A protein surface that mixes hydrophobic and charged side chains poses two problems at once: a binder must cover the nonpolar groups, yet leave the nearby charges with either water or a suitable partner. The site considered here, a stretch of strands and loops on an IPExxxVDY family protein from Cytophagales, was such a surface, and the binder was a nanobody (VHH). All structures and effects on binding described here came from computation rather than experiment.

Target sequence: MIVTERKDLNRKTLNYNVIGIVSTFKEYKVAWHLNQLFDIDLIKKKDEEVRLVNSSVIKISFLEFKIGKRHIKLISNKLKKSSKSNLISSLSNFDFFIIFSKNFFEFEDYDIIDRLKTNNTFQFANFVDINKLKDKYLLSL

Starting nanobody: EVQLVESGGGLVQAGGSLRLSCVASGITFSGHNLAWYRQPPGNERDWVATIFKRRKFYADSVKGRFTVSRDNAKNTLYLQMNSLEPEDTATYYCWDGRSKIWGQGTLVTVSS

Predicted structure:
């Protein structure tokens, strides 16, 4: 179990980007599509338990893929067995987040958002500015 | 049981070459993202190179000198190291990104 000290992260420029995704697909289907779109291999990891600032504990479902220093995660914004319905309450319109190191796509010749919209795979996807979010510690690599 | 076994390390003069191998048993490498890491004496483990499908990625310090490759029929990952420098001295580890398993390492010592 990882317990994260939380508000200190608000004072650092994060070395990663976040994209929110709107989709009715289940997590495994989102991962499959991302793997095809980005030519990656997201692998389901054991759920991460996190103690929130209010002392409640949640389980975070995620998948990840690494190539050297390049790291990407897929995280669900829906919490099924918790009094809290979303991981990031202020962003409840997103069903999933992808979190990736800033260099993950640096050698690709495509626009990431355009690629995510290929063949209307996801209903909506856009970058999320998390630097001012109180709970950004929940979205980390 | 899944095992990754590195071989090919040894003592080599600066400017020389070595080829490292990593053979897997208990799993198939095909389709996996595979990597080499190295741990210089007294230092943390550093990423060296990754191969995923047809794509190859290298740390800046080894670009142009090292080549990662695989032979799926032999279930083997390779690292060709050319123009070796004393700073390349390290224990080299094979890593399978899908299973998250490490090999035991093979020592490379580059003398000037």
């Amino acid at each position: 179990m990882i317990v994260t000290e939380r508000k200190d992260l608000n004072r650092k420029t994060l070395n990663y980007n976040v994209i929110g995704i709107v989709s009715t697909f289940k997590e495994y289907k989102v991962a499959w599509h991302l793997n095809q779109l980005f030519d990656i291999d997201l692998i389901k990891k054991k759920d991460e338990e996190v103690r929130l600032v209010n002392s409640s504990v949640i389980k975070i479902s995620f998948l990840e893929f690494k190539i050297g220093k390049r790291h990407i995660k897929l995280i669900s914004n829906k919490l099924k067995k918790s009094s809290k319905s979303n991981l990031i309450s202020s962003l409840s319109n997103f069903d999933f987040f992808i979190i990736f190191s800033k260099n993950f796509f640096e050698f690709e010749d495509y626009d990431i958002i355009d690629r995510l919209k290929t063949n209307n795979t996801f209903q909506f996807a856009n970058f999320v500015d998390i630097n001012k979010l109180k709970d950004k510690y929940l979205l980390s690599l | 049981e899944v095992q990754l076994v590195e071989s090919g390390g040894g003592l080599v003069q600066a400017g020389g070459s070595l080829r490292l191998s990593c053979v897997a048993s208990g799993i198939t490498f095909s389709g996996h993202n595979l990597a080499w890491y190295r741990q210089p004496p007294g230092n943390e483990r550093d990423w060296v190179a990754t191969i995923f499908k047809r794509r190859k990625f290298y740390a800046d310090s080894v670009k142009g000198r090292f080549t990662v490759s695989r032979d799926n029929a032999k279930n083997t990952l390779y690292l060709q190291m050319n123009s070796l420098e004393p700073e390349d001295t390290a224990t080299y580890y094979c890593w399978d990104g899908r299973s998250k398993i490490w090999g035991q390492g093979t020592l490379v010592t580059v003398s000037s």

Residues were numbered sequentially along each chain, not by an antibody convention. Each mutant was made from, and compared with, the parent sequence, meaning the best design up to that point.

## Mutant 1: F52I/R55K

Two mutations in the nanobody's CDR2 loop exchanged an aromatic ring for a branched side chain and arginine for lysine. The starting design had no reliable placement on the target, so the partners of F52 and R55 were unknown. The pair was predicted to be deleterious and was dropped. The mutant could not be placed reliably either, leaving no structural explanation.

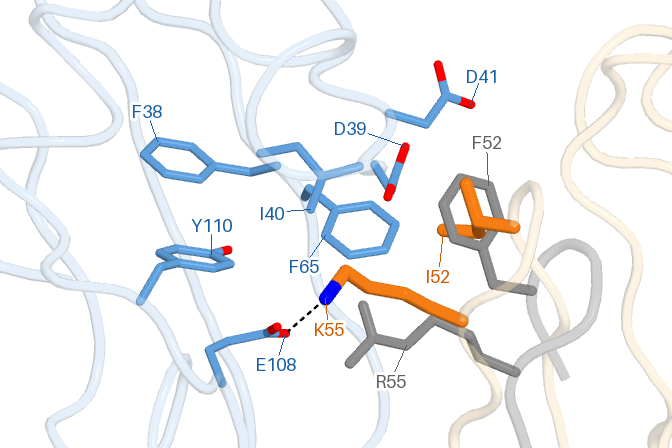
F52I/R55K near target D39, D41, F65 and E108, with old side chains in gray, new ones in orange and target residues in blue. Here and below, any dashes link polar atoms that lie close in one sampled model; only those that persist from model to model count as bonds in the text.

## Mutant 2: G31A/F57W/R98F

One residue changed in each CDR, adding a methyl group, enlarging a ring and replacing a positive charge with an aromatic group. None of the original residues had assignable contacts. This combination was predicted to be deleterious and was discarded. Its binding mode remained uncertain, and the three effects could not be separated.

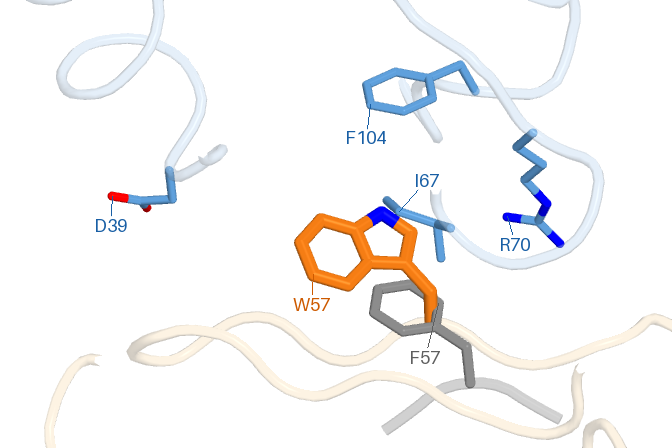
F57W with target D39, I67, R70 and F104.

## Mutant 3: F52S

Nanobody F52, still without known partners, was reduced to a small, polar serine. The prediction was deleterious, so phenylalanine stayed. Loss of nonpolar surface was a possible cause, but there was no dependable complex to confirm it.

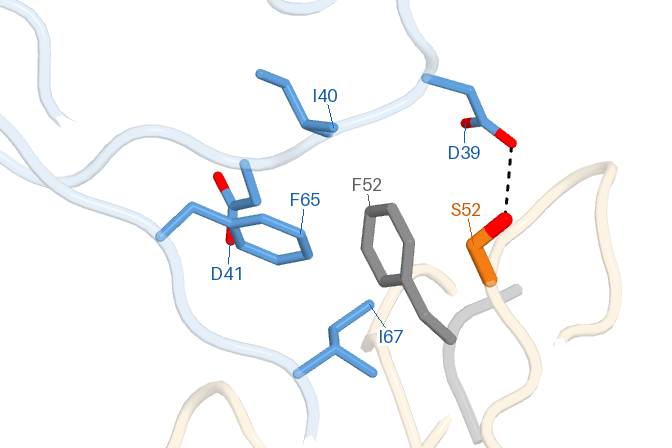
F52S beside target D39, I40, D41, F65 and I67.

## Mutant 4: H32R

In CDR1, a histidine with undefined contacts became a longer, positively charged arginine. The mutation was predicted to be beneficial, and the mutant became the parent sequence.

The nanobody could now be placed on the target, although R32 itself made no persistent contact with it. Any benefit was presumably indirect, perhaps through loop conformation or overall charge.

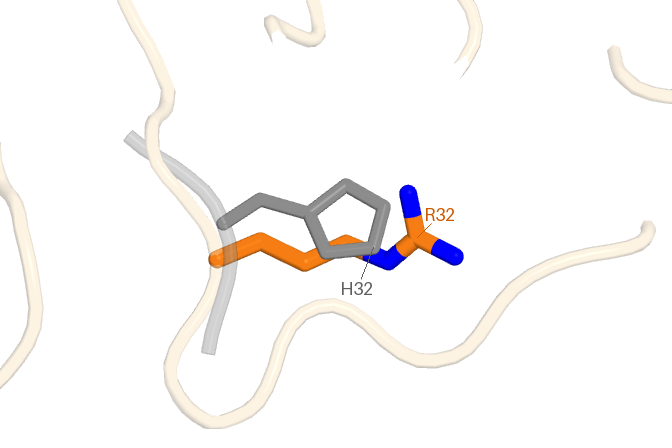
H32R, with no target residue near enough to be drawn.

## Mutant 5: R98A

R98 in CDR3 formed a salt bridge with target D41 and lay against target I43. Truncating it to alanine was predicted to be strongly deleterious, and arginine was retained.

The mutant no longer had a well-defined binding mode. Arginine offers both a charged tip and a hydrocarbon stem, which probably suited a place where an acid sat next to a hydrophobic residue. A methyl group supplies neither the charge nor the reach.

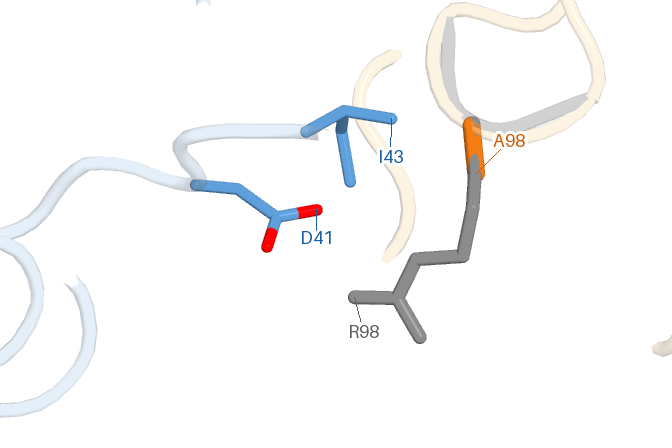
R98A laid onto the parent's pose, with target D41 and I43.

## Mutant 6: K53R

K53 in CDR2, which was paired with target D39, was replaced by arginine. The exchange was predicted to be neutral, leaving the parent sequence unchanged. R53 made the same salt bridge, suggesting that either positive group could serve this acid.

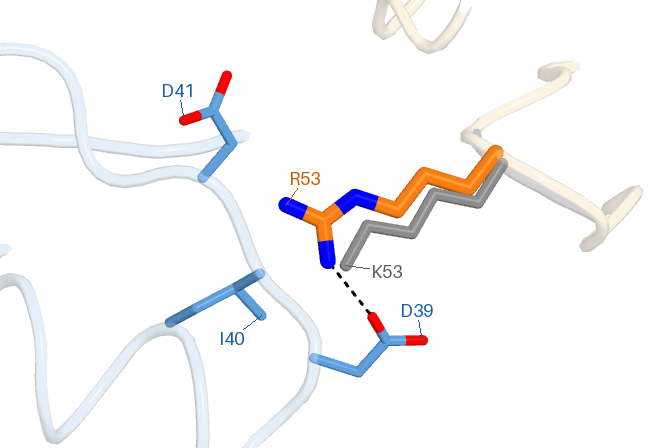
K53R near target D39, I40 and D41.

## Mutant 7: F57Y

This mutation added a hydroxyl to the CDR2 ring that rested on target I67. Its predicted effect was neutral, and it was not adopted. Tyrosine covered I67 as phenylalanine had, so the shared ring seemed to provide the useful contact.

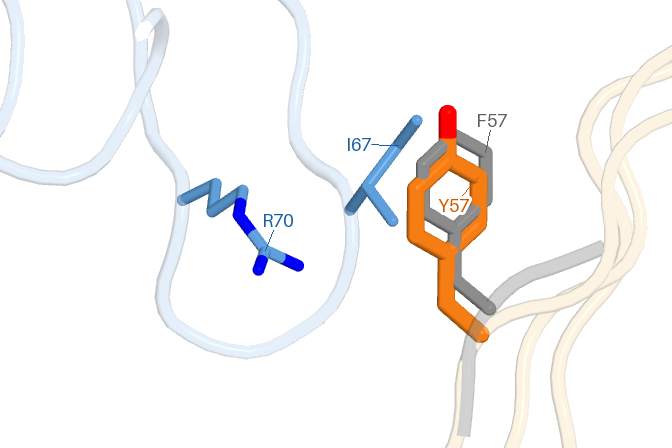
F57Y with target I67 and R70.

## Mutant 8: R55M

Nanobody R55 formed a salt bridge with target E108. Methionine, also long and flexible but uncharged, was predicted to be strongly deleterious in its place and was rejected. The complex became too uncertain to assign contacts. The likely lesson was that length alone could not replace a charged group facing this acidic loop residue.

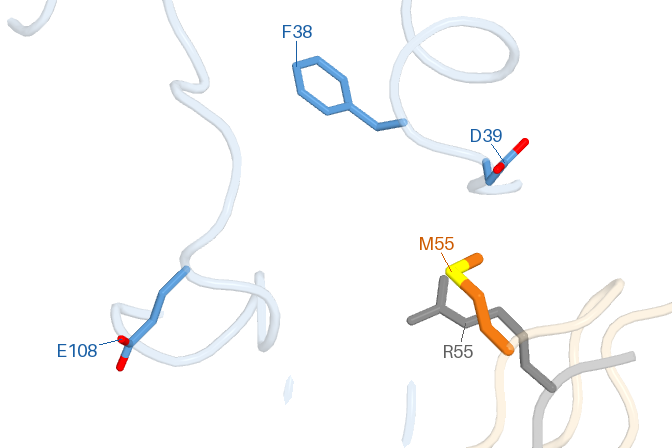
R55M near target F38, D39 and E108.

## Mutant 9: N33Q

N33 in CDR1 touched target F65 and hydrogen-bonded to the backbone of target K66. Glutamine preserved the amide while adding one methylene group. The mutation was predicted to be strongly deleterious, so the parent sequence stood.

No reliable placement emerged for the mutant. Because the functional group was unchanged, the result pointed to geometry: there may have been too little room against the target strand for a longer side chain.

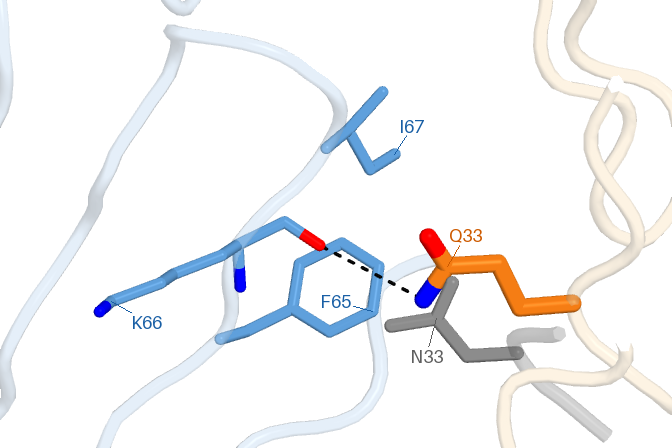
N33Q beside target F65, K66 and I67.

## Mutant 10: G97Q

G97 in CDR3 had no lasting contact with the target. Introducing glutamine there was predicted to be beneficial, and the mutation was carried forward.

Q97 lay against target I43 and F65 and hydrogen-bonded to the K66 backbone. It probably filled unused space, with its methylene groups meeting nonpolar side chains and its amide finding a partner in the main chain.

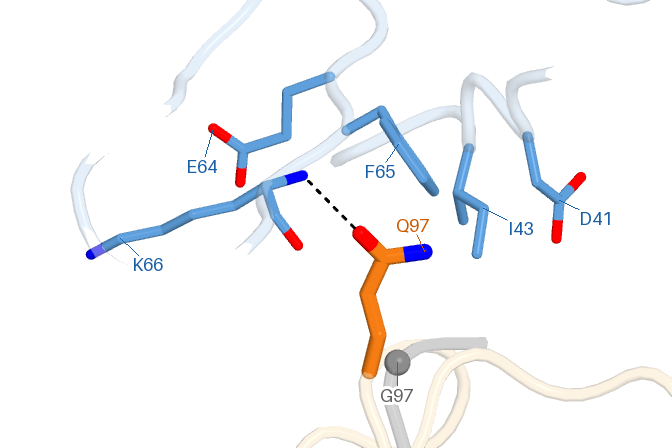
G97Q among target D41, I43, E64, F65 and K66.

## Mutant 11: K53R/K100L

Two nanobody lysines were replaced together. K53 was paired with target D39, whereas K100 in CDR3 sat against target K45, bringing like charges close. The double mutant was predicted to be beneficial and became the parent sequence.

R53 kept the bridge to D39, L100 only grazed K45, and nanobody R55 gained an additional bridge to D39. Since K53R alone had been neutral, relief of repulsion at position 100 was a plausible explanation, although K100L was not tested separately.

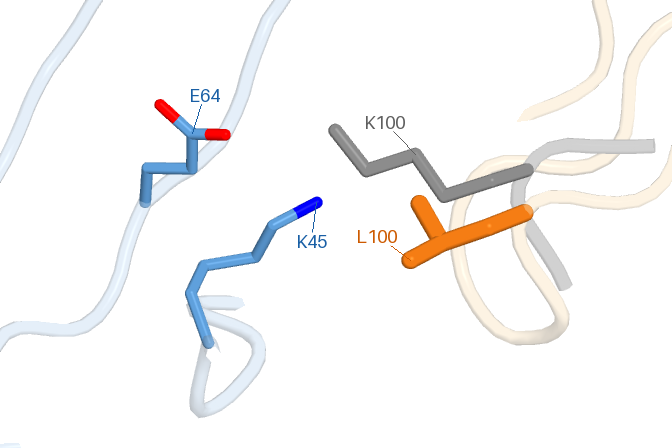
K100L with target K45 and E64.

## Mutant 12: N33L/F52I/R55L

Three nanobody residues became aliphatic. N33 had contacted target F65 and the K66 backbone, and F52 had covered target D39, I40, D41 and F65. R55 had formed salt bridges with target D39 and E108 and a hydrogen bond to the D39 backbone. Together, the mutations were predicted to be strongly deleterious, and none was kept.

The mutant lacked a dependable orientation. Lost charge pairing, removal of the ring or crowding at position 33 could each have contributed.

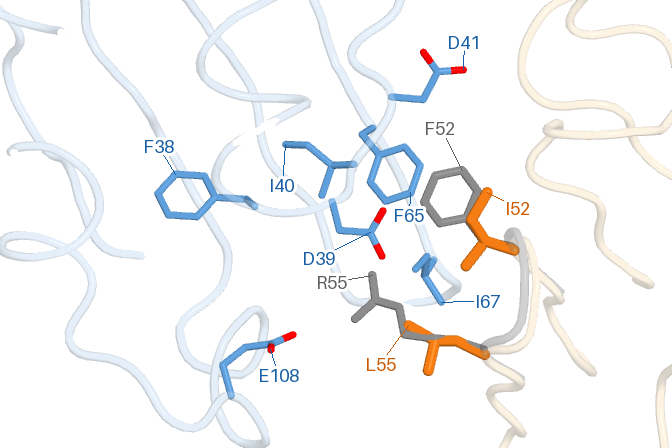
F52I/R55L laid onto the parent's pose, with target residues including D39, D41, F65 and E108.

## Mutant 13: F52S

Serine was tried again at nanobody position 52, now in a parent whose phenylalanine spanned target D39, I40, D41 and F65. In this background it was predicted to be strongly deleterious, and F52 remained.

S52 hydrogen-bonded to D41 and still touched D41 and F65, but the nanobody shifted. Its N33 traded the backbone of target K66 for that of D41 and met I43. Its R53 gained a backbone hydrogen bond with D41 but lost the D39 salt bridge, while its T50 left target I67. The broad ring apparently helped set the orientation, and the new hydrogen bonds did not compensate for its removal.

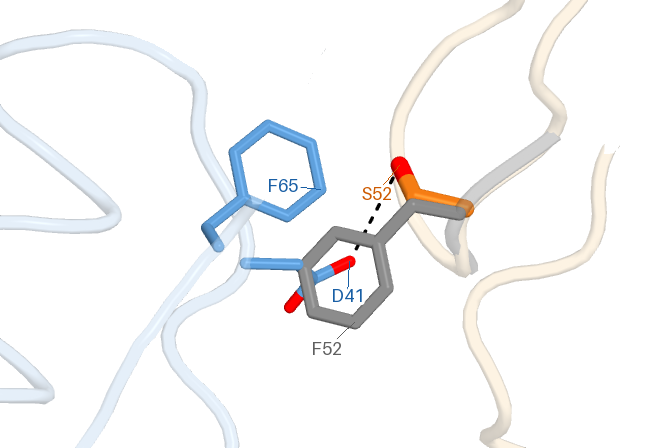
F52S with target D41 and F65, the parent nanobody laid onto the mutant's pose.

## Mutant 14: F29I/N33A/L100D

These mutations affected CDR1 and CDR3. Nanobody F29 had no consistent target contact, N33 met target F65 and the K66 backbone, and L100 only brushed target K45. The combination was predicted to be beneficial, and all three entered the parent sequence.

I29 likewise had no consistent contact, and D100 scarcely reached K45. A33 still touched F65 but gave up the hydrogen bond. Elsewhere, nanobody Q97 gained packing against target K66, while nanobody T50 lost its contact with I67. A smaller residue at 33 may have let Q97 settle closer, and aspartate may have suited the nearby positive charge even without a salt bridge. No single mutation could be credited.

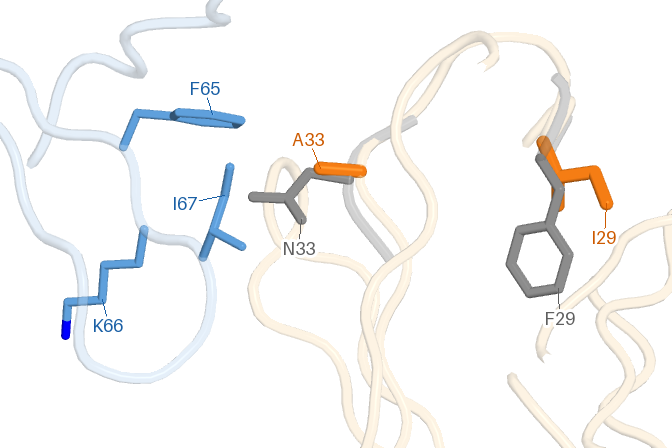
F29I/N33A with target F65, K66 and I67.

## Mutant 15: F57H/D100Y

Nanobody F57, resting on target I67, became histidine, while D100, at the fringe of target K45, became tyrosine. The pair was predicted to be deleterious and was not retained.

H57 kept the I67 contact and hydrogen-bonded to target R70. Y100 lay against K45 and hydrogen-bonded to both K45 and target E64. These added contacts did not explain the outcome. Possibly the hydrogen bonds gained little over those with water, or histidine made a poorer partner for isoleucine.

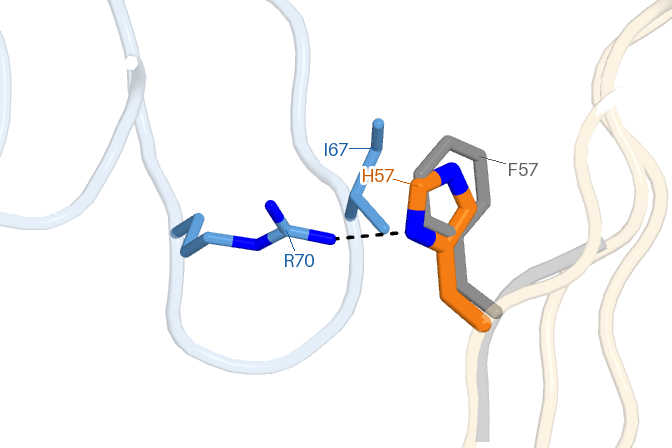
F57H beside target I67 and R70.

## The final design and the target's preferences

The best design was mutant 14, which carried F29I/H32R/N33A/K53R/G97Q/K100D relative to the start. Together these mutations were predicted to be strongly beneficial, and the interface was modelled with confidence.

Final nanobody: EVQLVESGGGLVQAGGSLRLSCVASGITISGRALAWYRQPPGNERDWVATIFRRRKFYADSVKGRFTVSRDNAKNTLYLQMNSLEPEDTATYYCWDQRSDIWGQGTLVTVSS

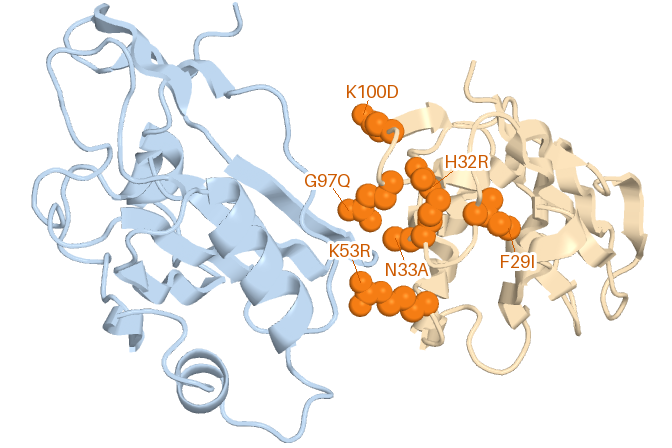
The whole final complex, with the target in pale blue, the nanobody in pale orange and side chains that differ from the start as orange spheres.

The predictions favored positive side chains opposite the target's acidic loops: nanobody R53 with D39 (lysine also served), R55 with D39 and E108, and R98 with D41 and neighboring I43. They also favored aromatic cover, with nanobody F52 across target D39 to D41 and F65, phenylalanine or tyrosine at 57 on I67, and the unmutated framework residue W47 on I67 and G68. Glutamine at nanobody position 97 joined packing on target I43, F65 and K66 to a backbone hydrogen bond, while position 33 appeared to suit a small residue against F65. Arginine at 32 helped without a steady contact.

The changes to avoid, by the same predictions, were removing the charge at nanobody position 55 or 98, shrinking F52 to serine, enlarging residue 33 and, less certainly, placing a positive charge at 100 beside target K45. Additional hydrogen bonds alone were no assurance of better predicted binding.